# Substitutions in a minibinder against UPF0102 protein JJ950_11425

The binder covers a mixed surface on the Hyphomicrobiales UPF0102 protein JJ950_11425: a largely hydrophobic stretch of strand with its flanking loops, and a neighboring helix-and-loop segment. Both offer nonpolar side chains and backbone groups available for hydrogen bonding. All structures and binding outcomes here are computed predictions, and none comes from an experiment.

Target sequence: MADRQKAYRTGLQAEEIAARFLRSLGLEEIDRRARMAGGEIDLVVEDAETLVFVEVKARARLSDGVEAVSARQQSRIRAGLRAWLAAHDEDGARMASQNVRCDVVVVAPGHDPLHIPNAFSAAEDGGF

Starting binder, 64 residues: DVLRKLYEFLKEHLDAPPEESIKVSAFGLVNRLPPEVAREAAYLIARGDFKAAYRVIEPYLERQ

Predicted structure:
Amino acid sequence: MADRQKAYRTGLQAEEIAARFLRSLGLEEIDRRARMAGGEIDLVVEDAETLVFVEVKARARLSDGVEAVSARQQSRIRAGLRAWLAAHDEDGARMASQNVRCDVVVVAPGHDPLHIPNAFSAAEDGGF
Amino acid sequence: DVLRKLYEFLKEHLDAPPEESIKVSAFGLVNRLPPEVAREAAYLIARGDFKAAYRVIEPYLERQ
Repeated sequence: MADRQKAYRTGLQAEEIAARFLRSLGLEEIDRRARMAGGEIDLVVEDAETLVFVEVKARARLSDGVEAVSARQQSRIRAGLRAWLAAHDEDGARMASQNVRCDVVVVAPGHDPLHIPNAFSAAEDGGF
Repeated sequence: DVLRKLYEFLKEHLDAPPEESIKVSAFGLVNRLPPEVAREAAYLIARGDFKAAYRVIEPYLERQ
């Protein structure tokens, strides 16, 4: 039960670090740890053209966080983002004026974050 | 300009051991790339395939 159990605490700080970093890229935080029917969304950020749902990964090394988001995680995040839009885009104005994107931000101690835009598609894969 | 900096950095490390310090330096430049290049470059750099990352970004330097 070493200090790696503090990864939970580091994960909370990681969300703040990610939000500040994304703001430096022009992406303003509009929600954090949003509880949705499909689960919790770590961050929601945006600019004029893009609404971004962000998964924050806290890792010991940046390279450890650069891995494909599992199908299970993608499904969870997609369900969460749909619920978020249902609650926050009732008239469809955002969907009419913004692209929706799913990003990953990796945070590791002692380093600036890594931003992986479009880590996976926000749209359901739909057809077969 | 940022693409050129990453290109030159990777060129210097094509045969380097895939150390985290080299990856971290490269990731700092990836953060400033256009989205269509950044994701693939990040994955290749993370697994230490600097030569593949070098090849992926090269076409974006050479415009018609």

From binder helix 2, E20, V24 and F27 gather around target L62, while N31 reaches target F21 and P113 to H115. Binder P35, in a loop, and A38 and R39, in helix 3, cover target I116 to A119. Further along helix 3, Y43 and A46 meet target V66. Each mutant is made from and compared with the template, meaning the best design so far.

## Y43F/Y54L

Binder Y43 touches target V66 and E67, while Y54 in helix 4 has no lasting target contact. Predicted affinity rises, and both substitutions enter the template. F43 keeps the old contacts and adds target A68, and L54 stays off the interface. Losing the hydroxyl may help the ring settle against the target loop, although L54 could contribute through the binder's own fold.

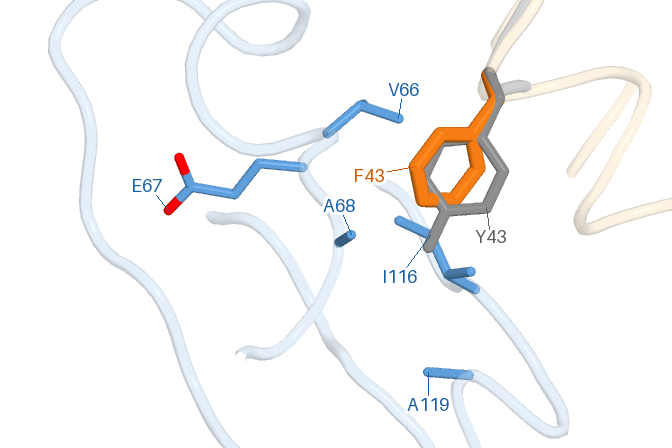
Y43F with target V66, E67, A68, I116 and A119, showing the old side chain in gray, the new one in orange and target residues in blue. The close-ups each come from a single predicted structure, whose polar contacts are dashed; the text goes by what most predictions agree on, which may be fewer bonds.

## F27L/P35V/F43Y/A46S

Binder F27 lies against target L62, S63 and L114, P35 against target P117, F43 against target V66 to A68, and A46 against target S63 and V66. The mutant scores far below the template. It has no reliable placement, so new contacts are unknown. A smaller side chain at 27 and two added hydroxyls plausibly weaken nonpolar packing.

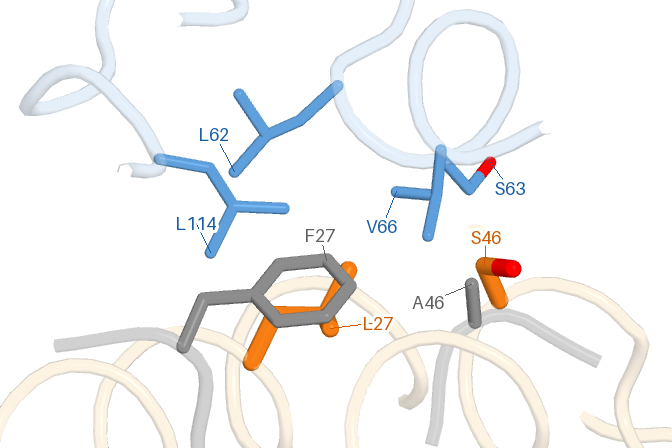
F27L and A46S beside target L62, S63, V66 and L114.

## N31D/R39V

Binder N31 touches target F21 and L114 and hydrogen-bonds to the target backbone at P113 and H115. Binder R39 rests on target I116 and A119 and bonds to the backbone of target N118. Predicted affinity falls sharply, and the binding mode becomes uncertain. Aspartate lacks the amide's hydrogen-bond donor and valine's side chain has none, so either could break a link to the target backbone.

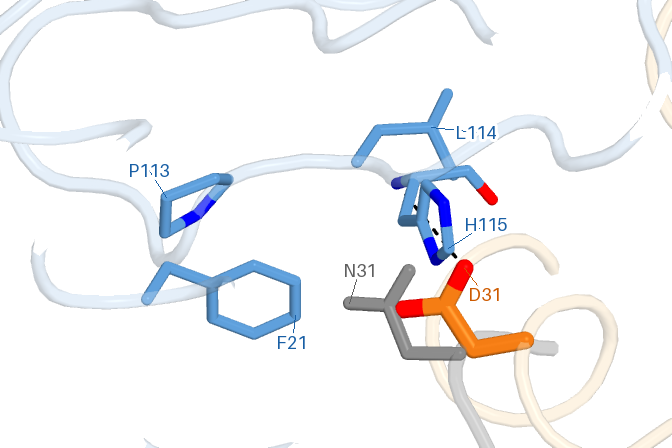
N31D with target F21, P113, L114 and H115.

## F27V/N31D/P35T/F43L

Binder F27 and N31 share target L114, P35 meets target P117, and F43 covers target V66 to A68. This combination lands far below the template. No dependable complex emerges. Removing two aromatic rings and an amide donor probably weakens both sides of the site.

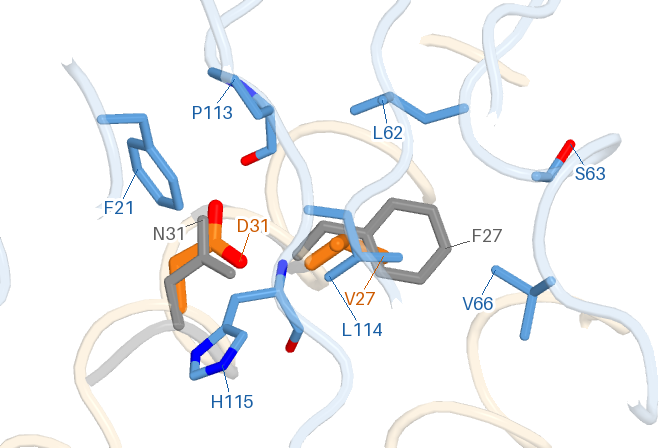
N31D and F27V, overlaid on the template's pose, near target F21, L62, S63 and P113 to H115.

## V2A/V37A/F43Y/A46G

Binder V2 in helix 1 and V37 in a loop lie off the interface, whereas F43 and A46 both touch target V66. A large fall in predicted affinity follows. Y43 now only grazes target V66, and G46 only grazes target S63. Binder F27 gains target V66, but N31 loses its packing with target F21 and L114 and its bond to target P113. These distant changes suggest that the binder shifts, perhaps because glycine removes a supporting methyl group and loosens helix 3.

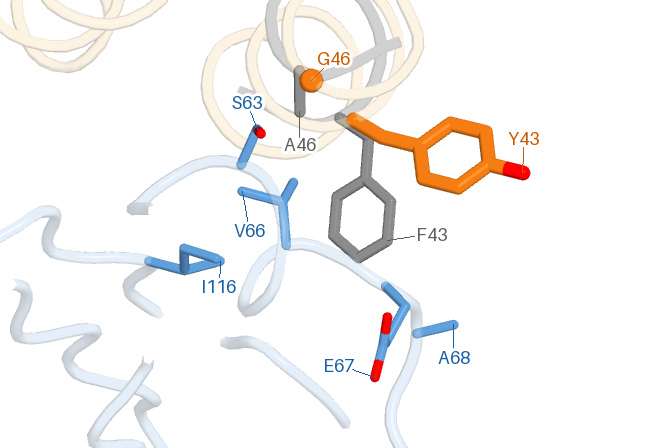
F43Y and A46G with target S63, V66, E67, A68 and I116.

## K23A/F27L/F43Y/A46M

Binder K23 in helix 2 brushes target S63, which F27 and A46 contact more fully, and F43 lies along target V66 to A68. The score drops far below the template's. With the binder's position unresolved, one possible explanation is that methionine crowds the alanine's space while leucine underfills the ring's.

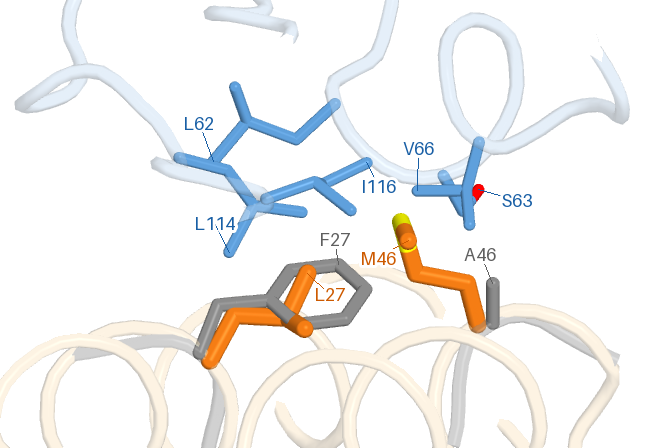
A46M and F27L, placed on the template's pose, with target L62, S63, V66, L114 and I116.

## F43M/A46M

Binder F43 and A46 sit a helical turn apart and share target V66. Predicted affinity falls steeply, and no convincing arrangement is found. Both replacements are nonpolar, which suggests that hydrophobicity alone cannot stand in for a flat ring beside a small side chain.

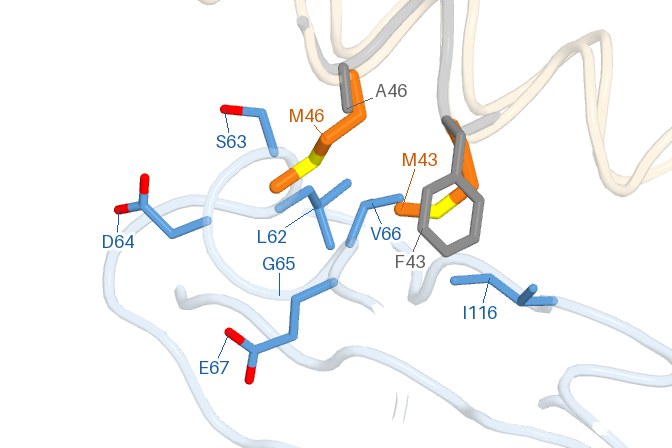
F43M and A46M, overlaid on the template's pose, near target L62 to E67 and I116.

## K23L/V24A/E36D/A41L

Binder V24 touches target L62 and H111, and K23 skims target S63. Binder E36 in a loop and A41 in helix 3 make no persistent target contact. The mutant scores below the template. A24 keeps target H111 but loses L62, L23 remains marginal, and D36 and L41 stay off the interface. Binder R39 gains packing with target N118, but this may not make up for the shorter reach at 24.

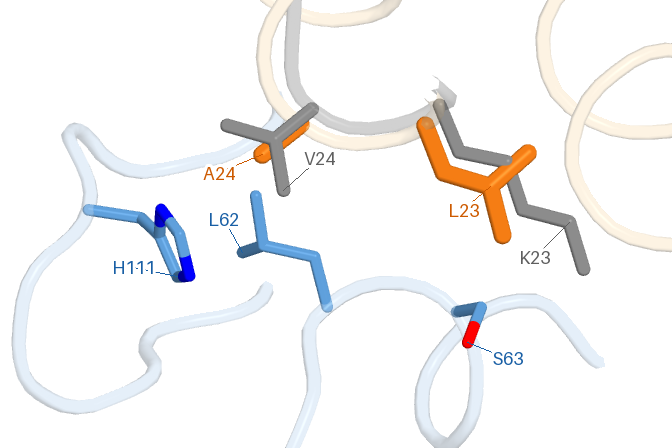
V24A and K23L with target L62, S63 and H111.

## V24N/N31I/P35S/R39A

Binder V24 and P35 provide nonpolar contacts with target L62 and P117, respectively, while N31 and R39 bond to the target backbone. Modelled affinity falls a long way, leaving no trustworthy pose. Neither isoleucine nor alanine can supply those side-chain hydrogen bonds, and the polar replacements at 24 and 35 may add to the cost.

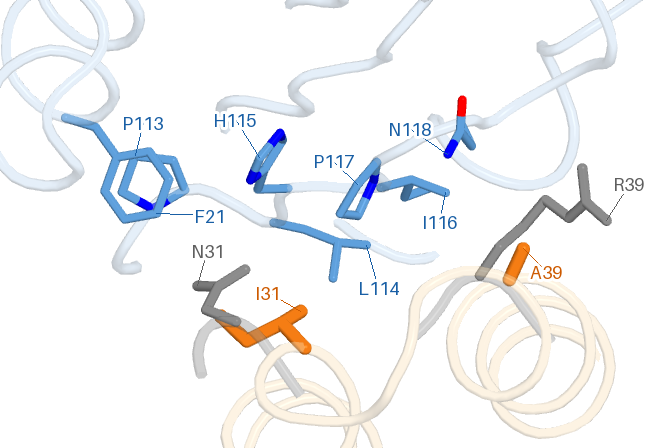
N31I and R39A beside target F21 and P113 to N118.

## K23I/V24A

Binder K23 lies at the fringe of target S63, and V24 contacts target L62 and H111. The pair scores far below the template. I23 remains marginal, A24 again loses target L62, and binder F43 loses target A68. The repeated loss hints that valine's bulk is useful. The larger fall here may reflect isoleucine's poorer fit in a helix, but the two V24A mutants also differ elsewhere.

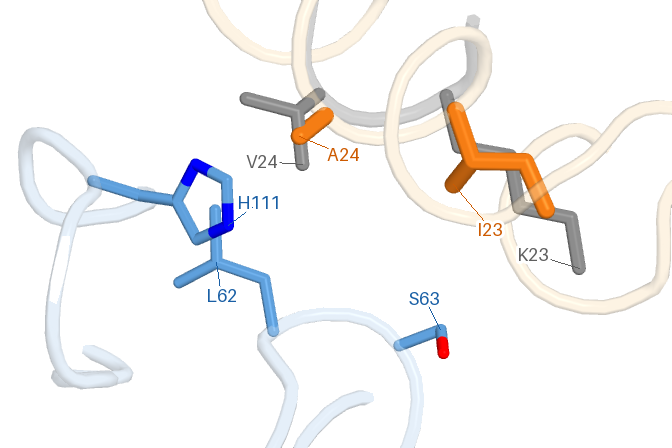
V24A and K23I with target L62, S63 and H111.

## K23Y/N31G/A38E/R39L

Binder K23 lightly meets target S63, A38 sits against target P117, and N31 and R39 hold the target backbone on either side of that proline. Predicted affinity falls heavily. The complex cannot be modelled with confidence. Likely liabilities include the loss of both hydrogen-bonding side chains and a charged glutamate pressed against the proline.

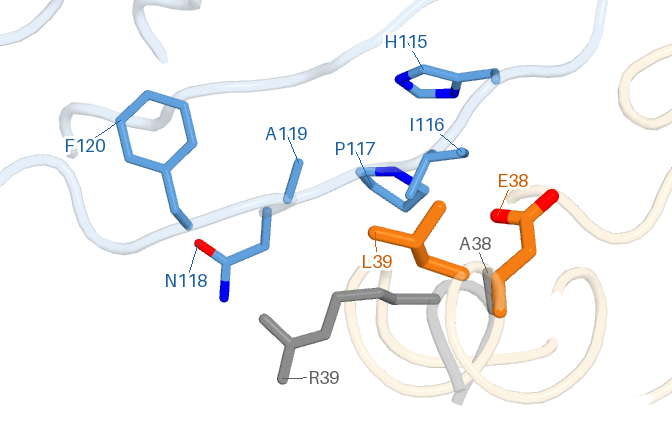
R39L and A38E, superimposed on the template's pose, with target H115 to F120.

## F27I/R39H

Binder F27 bridges target L62 and L114, and R39 extends past target I116 to the N118 backbone. This mutant also comes in far below the template, without a settled binding mode. Histidine may be too short to reproduce arginine's bond, and branched isoleucine may cover less of the target than the ring does.

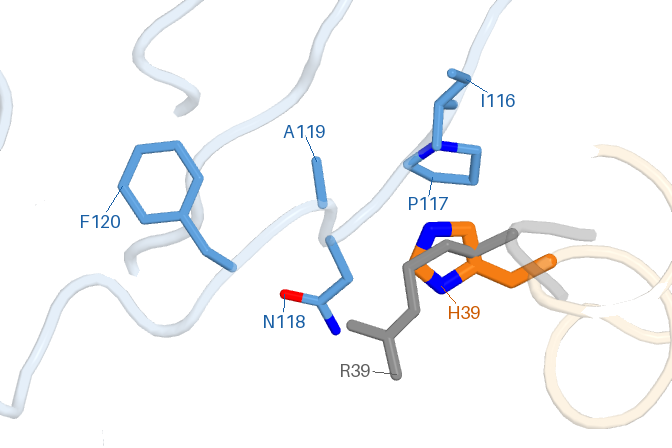
R39H near target I116 to F120.

## A42F/F43W

Binder A42 in helix 3 makes only glancing contact with target V66 and L114, next to F43 on target V66 to A68. Computed affinity falls markedly. No credible placement results, possibly because two enlarged neighbors hold the helix away from the target. Light contact at 42 need not mean there is room for a ring.

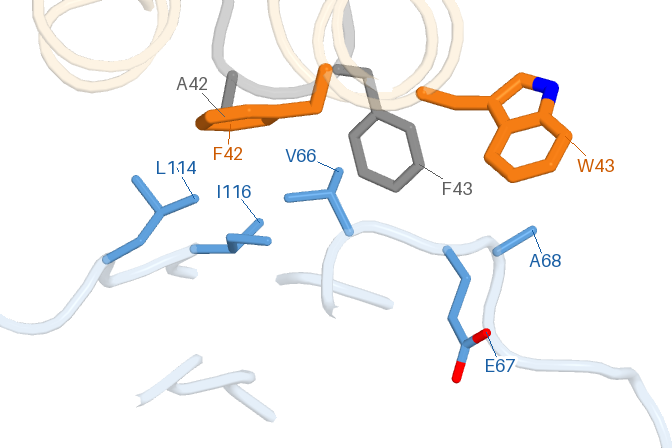
F43W and A42F with target V66, E67, A68, L114 and I116.

## V2A/K51R/P59R/L61I

Binder V2 is in helix 1, and K51, P59 and L61 are in helix 4, all without sustained target contact. The mutant scores above the template, and all four substitutions are carried forward. The new residues also stay off the interface, so contacts do not explain the gain. Replacing proline may regularize helix 4, but its effect is not isolated.

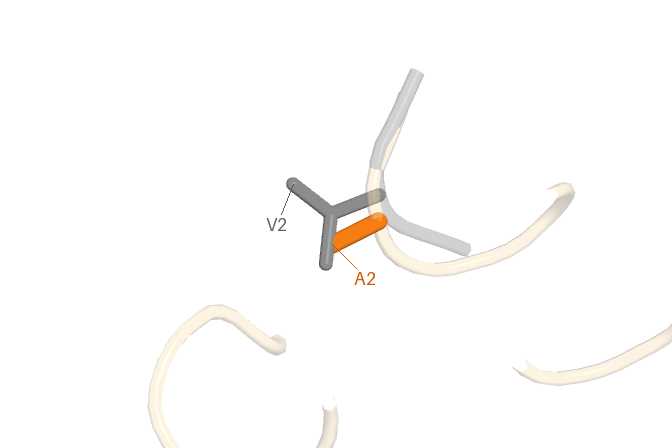
V2A, with no target residue near enough to be drawn.

## E20M/A42Y

Binder E20 lies against target R61 and hydrogen-bonds to the target's L62 and S63 backbone and S63 side chain. Binder A42 just reaches target V66 and L114. Against the new template, predicted affinity falls sharply, and the pose is uncertain. Methionine cannot reproduce the carboxylate's bonding, and tyrosine may crowd position 42.

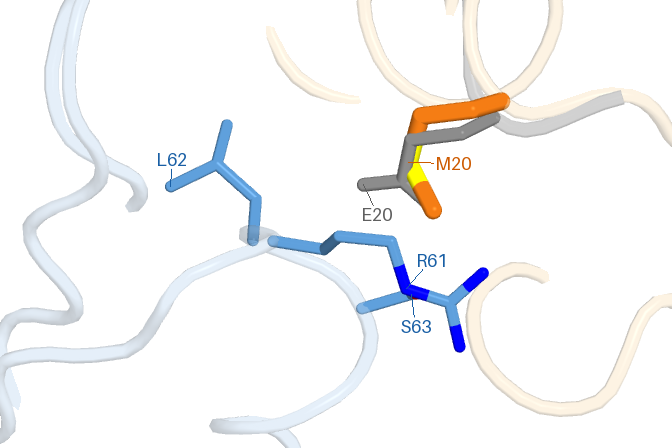
E20M, overlaid on the template's pose, with target R61, L62 and S63.

## F27W/R39Q

Binder F27 contacts target L62, S63 and L114, while R39 contacts target I116, N118 and A119. The result is a score far below the template's. W27 adds target V66, and Q39 keeps the backbone bond to target N118 but loses I116 and A119. Binder F43 also loses target A68, and A46 loses target S63. The larger ring may displace helix 3, and arginine's long side chain may matter for packing as well as bonding.

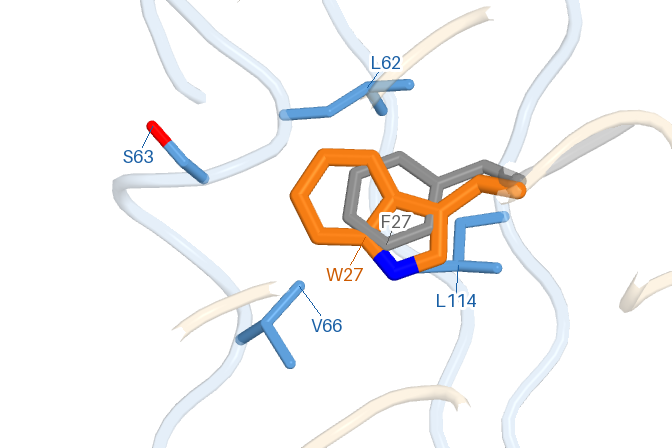
F27W among target L62, S63, V66 and L114.

## P17L/E19I/F43Y/L54Y

Binder loop residues P17 and E19, like L54, have no regular target contact, while F43 covers target V66 to A68. Predicted affinity falls by a wide margin. Y43 keeps those contacts and adds a bond to the backbone of target E67, and the other new residues stay off the interface. However, binder E20 loses its backbone bonds to target L62 and S63, and V24 loses target L62. The loop substitutions may disturb the start of helix 2, though the restored tyrosines could also contribute.

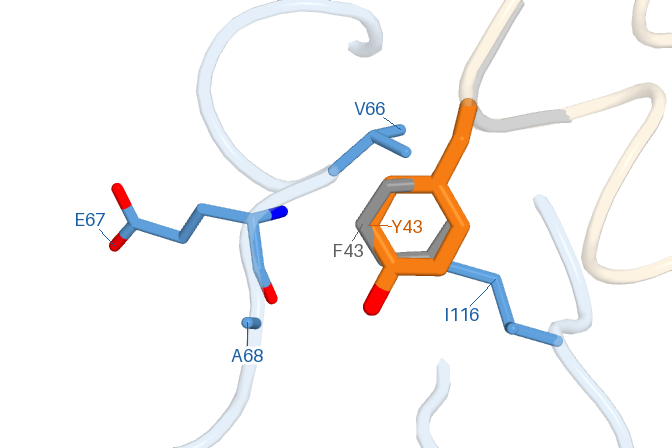
F43Y with target V66, E67, A68 and I116.

## E20K/F43L

Binder E20 bonds to target L62 and S63 beside target R61, and F43 rests on target V66 to A68. The mutant scores far below the template and cannot be placed reliably. Lysine replaces a hydrogen-bond acceptor with a positive charge that may repel target R61, while leucine gives up the flat ring.

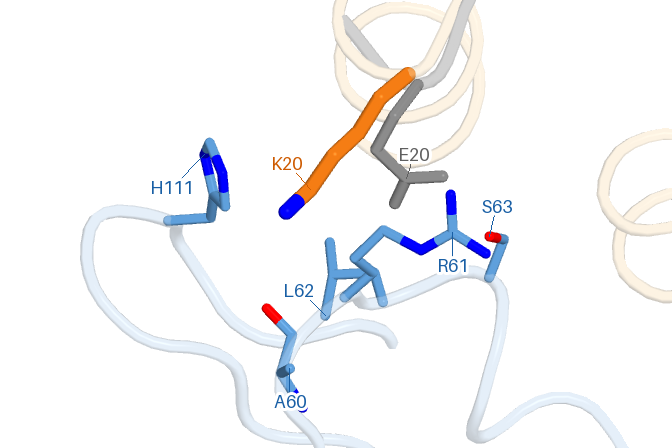
E20K, set on the template's pose, near target A60 to S63 and H111.

## The final design

The best design carries V2A/Y43F/K51R/Y54L/P59R/L61I. Its predicted affinity is far above that of the starting binder, and its interface is modelled with confidence. Of the substituted residues, only F43 makes steady contact with the target.

Final sequence: DALRKLYEFLKEHLDAPPEESIKVSAFGLVNRLPPEVAREAAFLIARGDFRAALRVIERYIERQ

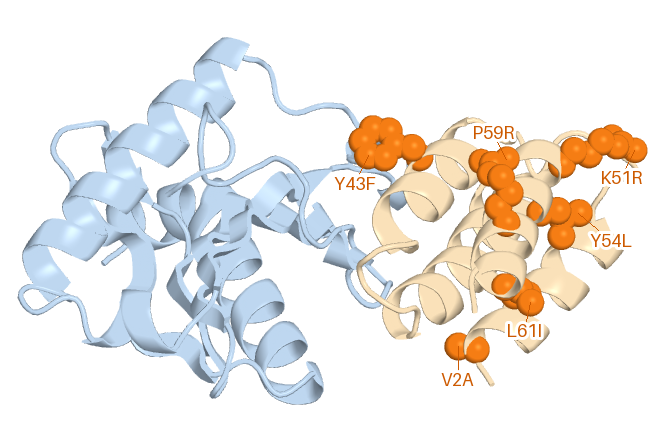
The final complex, with the target in pale blue, the binder in pale orange and side chains that differ from the start as orange spheres.

## What this target wants from a binder

The predictions favor polar side chains that reach the target's backbone: an acceptor, E20, for target L62 and S63; an amide, N31, for target P113 and H115; and a long donor, R39, that bonds to target N118 while lying against I116 and A119.

Around these, they favor nonpolar side chains of closely matched size. Binder F27 spans target L62 and L114, V24 reaches target L62 and H111, and F43 covers target V66 to A68. Compact residues complete the fit, with binder P35 and A38 against target P117, and A42 and A46 near target V66. Substitutions away from the interface can also raise predicted affinity.

The predictions disfavor designs that remove the backbone bonds, reverse the charge at 20, shrink 24, replace either phenylalanine, enlarge 42 or exchange the alanine at 46. Every mutant combines substitutions, so these preferences for individual positions remain inferences. An added contact is a poor guide to predicted affinity when existing contacts are lost elsewhere.